Side-chain changes in a minibinder against a HEPN domain protein

The target, a HEPN domain-containing protein from unclassified Acidobacteriota, or possibly one domain of it: MSPKLEIAKRRIQRAHDTLKEGDLLIAARHWRGALNRVYYAAFYAARALLATQDLDAGRHSGVIALFQQHFVKTGIVPANVAKALPYAFEARQTSDYADVAEPGEEEVNALQMSVRAFVAACARFVEQQIVEEK

The starting design, a 64-residue minibinder: MTRKEILEQIEDRLFDLMQEALVDGDKESRRLGGGDADAAMDRAEAKYDSLVKERRAVKRLIAQ

In silico complex, binder last:
């Protein structure tokens, strides 16, 4: 397996592990922390797909931009599933402002569901790339 | 088309413009390089943040 696909596979595993951390925080009703973990799960999954194309960025916004350009505009990841990434990015940015109410259970649970689907779609793409490489 | 449906279309377009701002900024940043690359992304993020505020205002109208 090529080095880029090894990196991609490790990032998918990290995304899954990060979702499990989010689950624990949700069970403990730590909504801001859970939202943070849910975002990072989406972020690691996006970086897994970028790794399959030897792409990276130094900013979170750059990761989102590259993902939109290379995986969403191209149709590789359906737009309705892919929206989880920019939604999670916005939610994390908003929750960090001191004058904004903390995220609630409904918002966190909805975002987790969307990000879980996104991570699964990214994982399927990485597995397909591994199969095609042989 | 209902008022709510029109506002929802505007909200969706603002979301797309937010993503376009980041994509355009990233492309400009890679074209410029160096310190100018950081400035290009800073401008893109400022535009993104402005669009976030506009979209939030539209969401409030939908909630009425």

The site is mostly helical. Binder helix 1 lies against target S61, I64, A65, L66, Q68 and Q69, and reaches P86 and Y87. Helix 2 meets target S61, F89, E90 and T94, along with the loop residue R59.

Every structure and every effect on binding here comes from computational prediction, and none is measured. Each mutant changes the binder and is compared with the running best, initially the starting design.

1. R30I with D38S is computed to be strongly unfavorable. In helix 1, R30 hydrogen-bonds to the backbone of target D56 and touches L66. In helix 2, D38 makes a salt bridge and a backbone hydrogen bond with target R59. The mutant has no reliably placed complex. Losing these charged side chains is a plausible cause, but their effects cannot be separated.

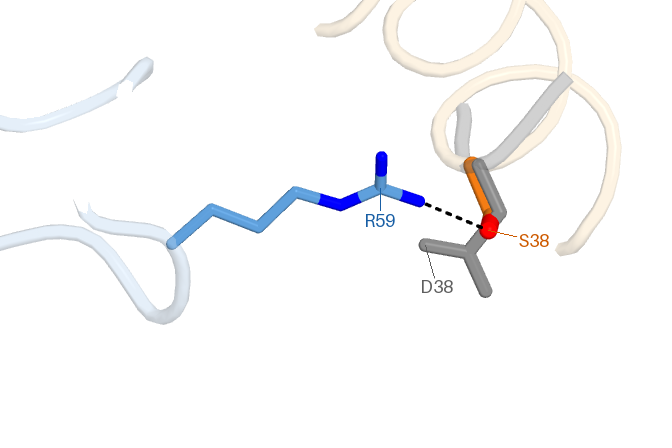
D38S beside target R59, with the old side chain gray, the new one orange and target residues blue. Here and below, any dashes link polar atoms that lie close in one sampled model; the text counts only contacts that most of the models share.

2. For Q19Y, the computed effect is strongly unfavorable. Q19, in helix 1, rests against target Q68 and P86, and with tyrosine there the binder's position becomes uncertain. A rigid aromatic ring may be too bulky for a space that accepts a flexible amide.

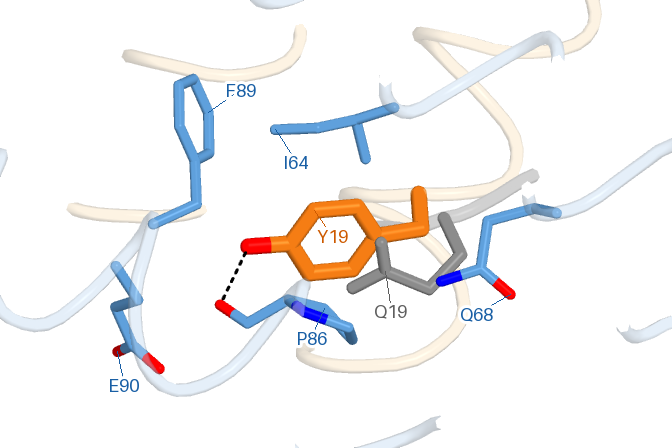
Q19Y with target I64, Q68, P86, F89 and E90.

3. Together, L22M and V23F are computed to be highly unfavorable. These helix 1 neighbors make close contacts, L22 with target S61 and I64, and V23 with A65. No dependable arrangement emerges for the mutant. Both replacements reach farther and could hold the helices apart, though either might be responsible.

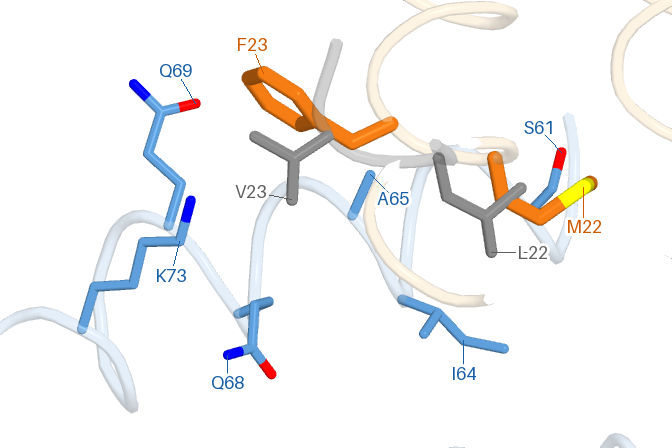
L22M and V23F with target S61, I64, A65, Q68, Q69 and K73.

4. The combination of V23F and M41Q is computed to be very unfavorable. V23 covers target A65, while M41 in helix 2 lies against target R59 and S61. The complex is again poorly defined. V23F recurring in such a result suggests crowding near A65, but this mutant also makes position 41 more polar.

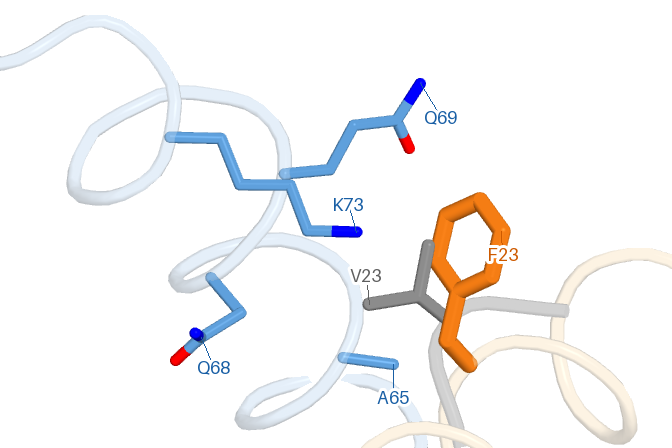
V23F with target A65, Q68, Q69 and K73.

5. D42L is computed to be unfavorable by a wide margin. Its helix 2 leucine still touches target R59 but cannot form the aspartate's salt bridge. The backbone hydrogen bond from binder D38 to R59 also goes, as do the contacts of binder F15 with target K83 and binder Q19 with target Q68. Nonpolar contact appears to be a poor substitute for pairing with this arginine's charge.

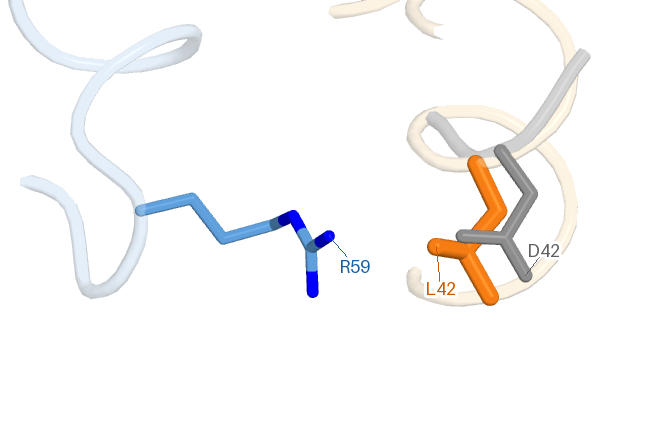
D42L beside target R59.

6. Introducing L22H and Y48H is computed to be strongly unfavorable. L22 sits against target S61 and I64, and Y48 in helix 2 against target F89. The mutant cannot be positioned with confidence. Histidine is a fairly polar cover for isoleucine or phenylalanine, which may explain the result without showing which change matters more.

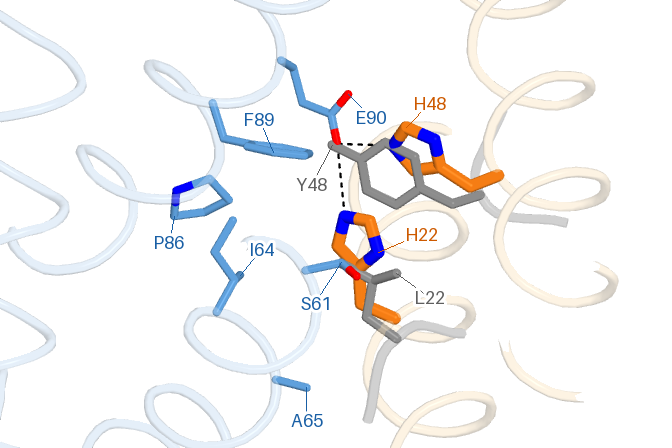
L22H and Y48H with target S61, I64, A65, P86, F89 and E90.

7. D26E with E54L is computed to be favorable. In helix 1, E26 keeps the aspartate's contacts with target A65 and L66 and adds a hydrogen bond to Q69, probably because the extra methylene extends its reach. Position 54 in helix 2 has no lasting target contact in either form. The new bond is an attractive explanation, but L54 could contribute by stabilizing the binder. Both changes enter the running best.

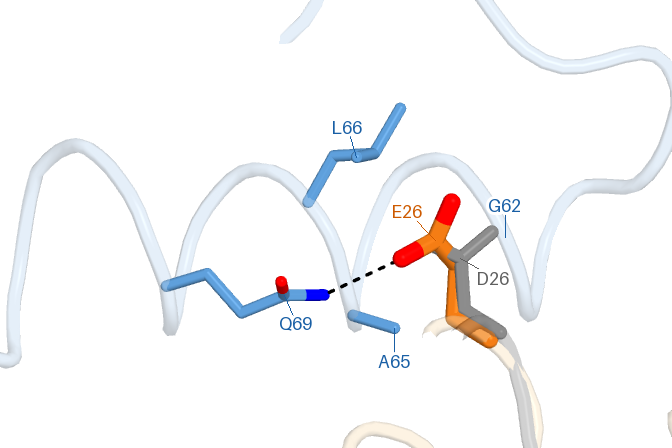
D26E with target G62, A65, L66 and Q69.

8. The computed effect of E45P is highly unfavorable. From helix 2, E45 forms a salt bridge with target R59, hydrogen-bonds to S61 and lies against both. The proline mutant has no trustworthy placement. Proline removes the carboxylate and the backbone NH that a helix needs, so both the interface and the fold may suffer.

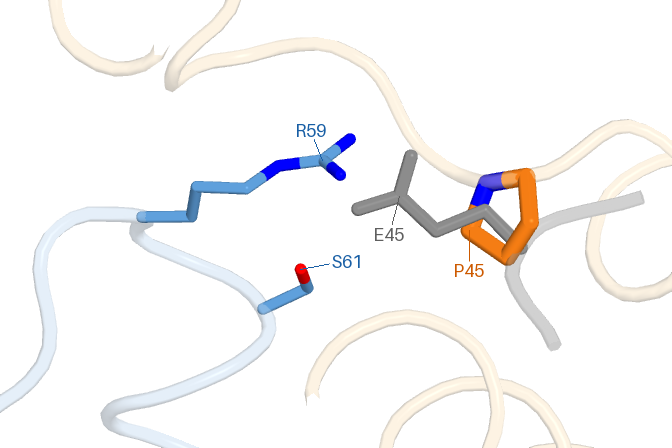
E45P with target R59 and S61.

9. M18K plus D38E is computed to be about neutral. M18 in helix 1 only grazes target E90, whereas lysine rests against it and forms a salt bridge. E38 preserves the salt bridge and backbone hydrogen bond to target R59. The added ion pair brings no evident net gain, perhaps because charges must shed water to pair. Neither change is kept.

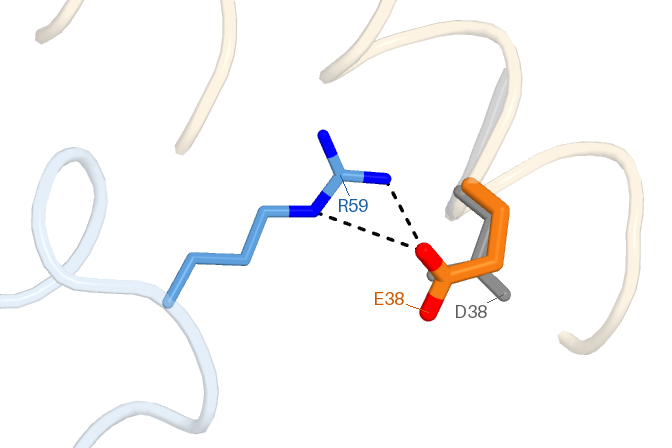
D38E beside target R59.

10. With F15W and L22M, the mutant is computed to be strongly unfavorable. In helix 1, W15 retains the phenylalanine's contacts with target P86 and Y87 and reaches E90. M22 touches target I64, A65 and F89 as well as S61, the leucine's partner in the running best. However, binder R55 loses its salt bridge to target E90. Broader contact need not mean a better fit, and the longer side chains may disturb that pairing.

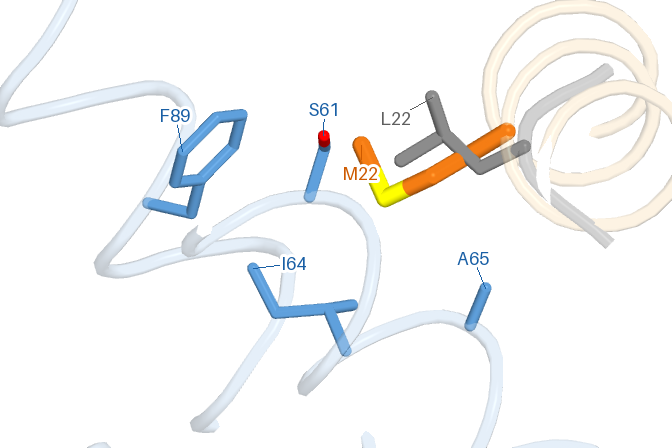
L22M with target S61, I64, A65 and F89.

11. Pairing L22T with E26I is computed to be very unfavorable. L22 touches target S61, while E26 lies over A65 and L66 and hydrogen-bonds to Q69. The resulting complex is uncertain. Isoleucine's side chain cannot make that bond, threonine offers less nonpolar surface than leucine, and both branch close to the backbone, which helices tend to disfavor. Any of these could contribute.

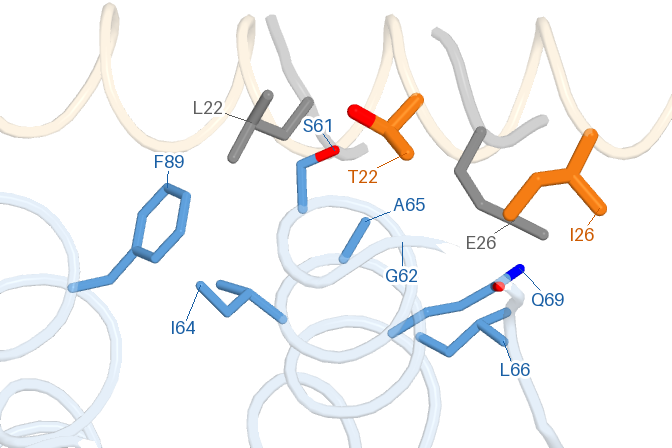
L22T and E26I with target S61, G62, I64, A65, L66, Q69 and F89.

12. E26N and E45K together are computed to be highly unfavorable. No convincing placement remains. Asparagine may be too short to keep the E26 bond to target Q69. Lysine puts a positive charge where E45 pairs with target R59 and bonds to S61. Repulsion is a likely factor, although this mutant does not isolate it.

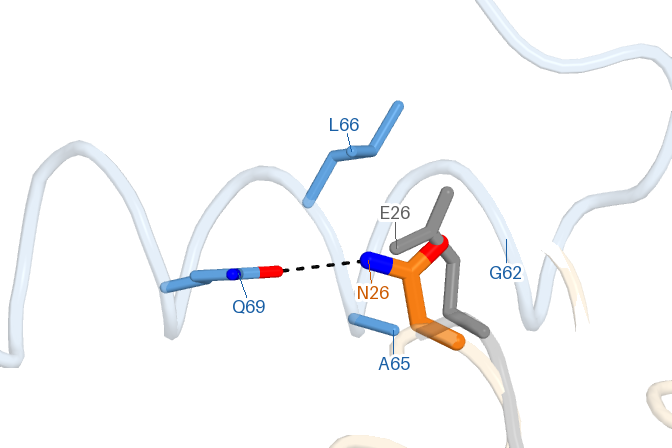
E26N with target G62, A65, L66 and Q69.

13. K53R is computed to make little difference. At this stage neither lysine nor arginine at this helix 2 position holds a steady target contact, and the positive charge is conserved. The running best keeps K53.

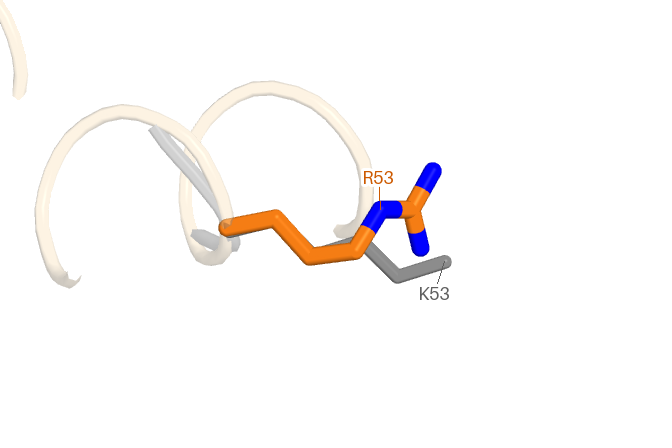
K53R, with no target residue close enough to be drawn.

14. Combining E26I with M41D is computed to be strongly unfavorable. The mutant gives up the glutamate that bonds to target Q69 and the methionine that covers target R59 and S61, and its position is unresolved. Aspartate might seem a natural partner for R59, but binder D38, D42 and E45 already surround it. Another acid could crowd like charges, though E26I may account for the result by itself.

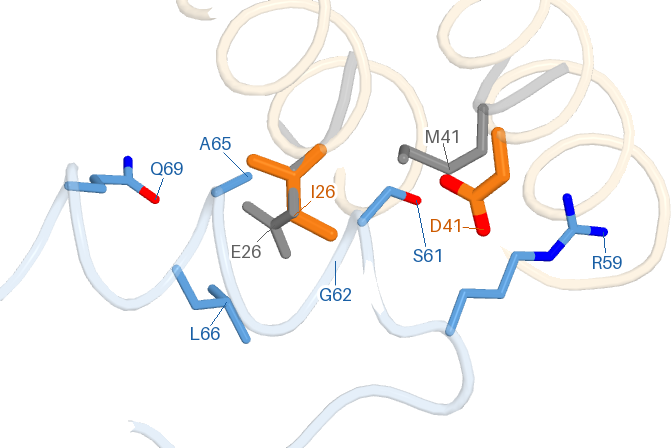
E26I and M41D with target R59, S61, G62, A65, L66 and Q69.

15. V52L with K59N is computed to be favorable. Both lie in binder helix 2. V52 scarcely reaches target E90, while the longer leucine settles against it. Binder position 59 has no sustained target contact before or after. Leucine plausibly fills a gap, since even glutamate has a nonpolar stem to lean on, but the credit belongs to the pair. Both are carried forward.

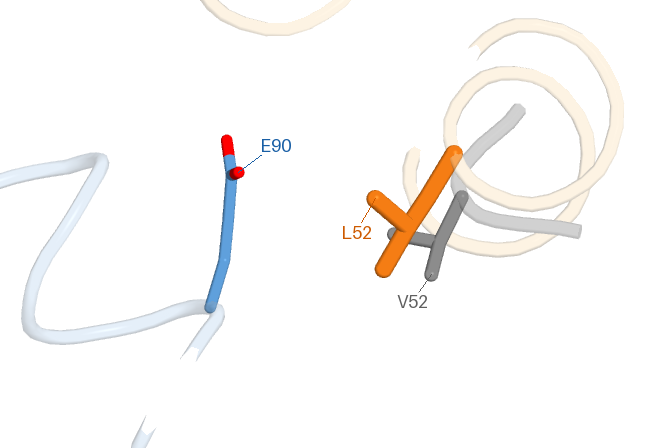
V52L beside target E90.

16. F15M is computed to be unfavorable. Methionine keeps the contacts with target P86 and Y87 but loses K83, and binder M18 slips away from target E90. The flat phenyl ring probably suits this surface better than a flexible chain does. F15 stays.

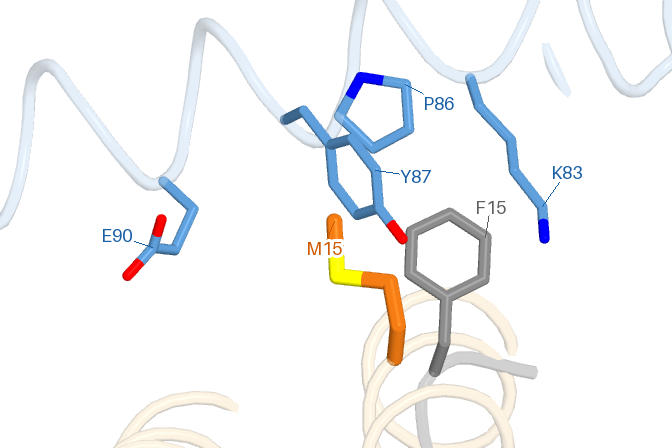
F15M with target K83, P86, Y87 and E90.

17. For E11A, the computed effect is favorable. This helix 1 position has no steady target contact in either form, yet the interface shifts. Binder L22 gains target F89, and binder Y48 and L52 gain target Q93. Meanwhile binder F15 loses target K83, and binder R56 loses its hydrogen bond to target T94. Alanine's preference for helices or the removal of a charge may help, but no direct contact explains the gain. A11 joins the running best.

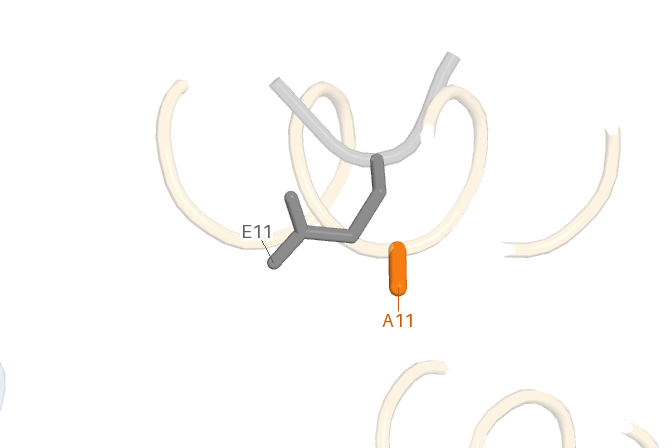
E11A, with no target residue near enough to be drawn.

18. E45D is computed to be roughly neutral. Aspartate keeps the salt bridge to target R59 and the hydrogen bond to S61, giving up only the packing against S61. Set beside the proline and lysine mutants, this suggests that the carboxylate matters more than the chain length. The running best retains E45.

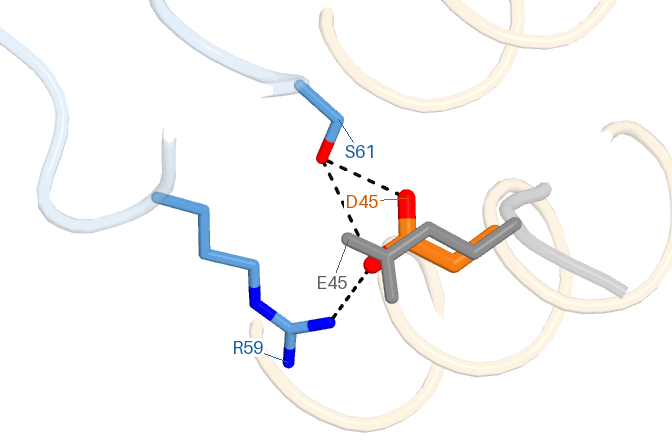
E45D with target R59 and S61.

19. The pair M18T and M41Q is computed to be unfavorable. Threonine loses the contact that M18 makes with target E90, and Q41 keeps target R59 but loses S61. Binder V23 gains target Q68, while binder R30 trades its bond to target Q69 for the D56 backbone and contact with L66. Reduced nonpolar packing may outweigh these gains, though neither change is tested alone. Both methionines stay.

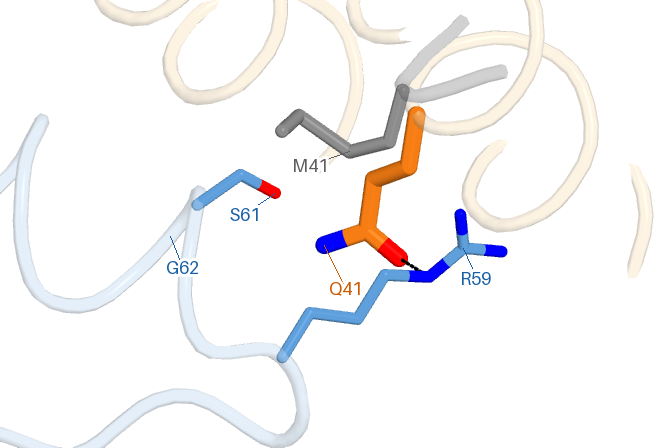
M41Q with target R59, S61 and G62.

The best design overall is mutant 17, which carries E11A, D26E, V52L, E54L and K59N. Its modelled interface is confident, and its predicted binding is far better than that of the starting design.

Its sequence: MTRKEILEQIADRLFDLMQEALVDGEKESRRLGGGDADAAMDRAEAKYDSLLKLRRAVNRLIAQ

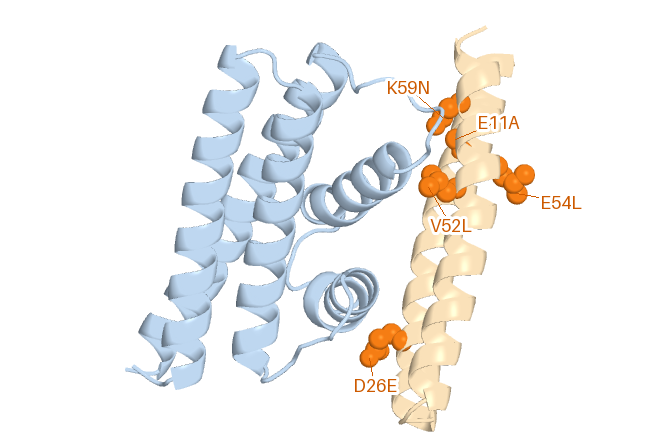
The final complex, with the target pale blue, the binder pale orange and the side chains that differ from the start as orange spheres.

Against this target, the predictions favor acidic side chains around R59. Binder positions 38, 42 and 45 supply them, with 45 also bonding to target S61 and M41 packing alongside. Aspartate or glutamate appears acceptable at 38 and 45. Avoid leucine at 42 and proline at 45, and be wary of a positive charge here.

Along helix 1, they favor F15 against target P86 and Y87, Q19 beside P86, L22 against S61, I64 and F89, and compact V23 over A65. Glutamate at 26 reaches target Q69, as does binder R30. Methionine at 15 and tyrosine at 19 are disfavored individually. Every replacement at 22 or 23 also fares poorly, though always alongside another change.

Around target F89, E90, Q93 and Y97, the favored design offers nonpolar surface from M18, Y48 and L52, with R55 forming a salt bridge to E90 and binder K53 and R56 resting on Y97. Away from direct contact, alanine is favored at 11. Overall, the predictions reward modest extensions that preserve existing charge pairs, while added bulk at established contacts tends to be unfavorable.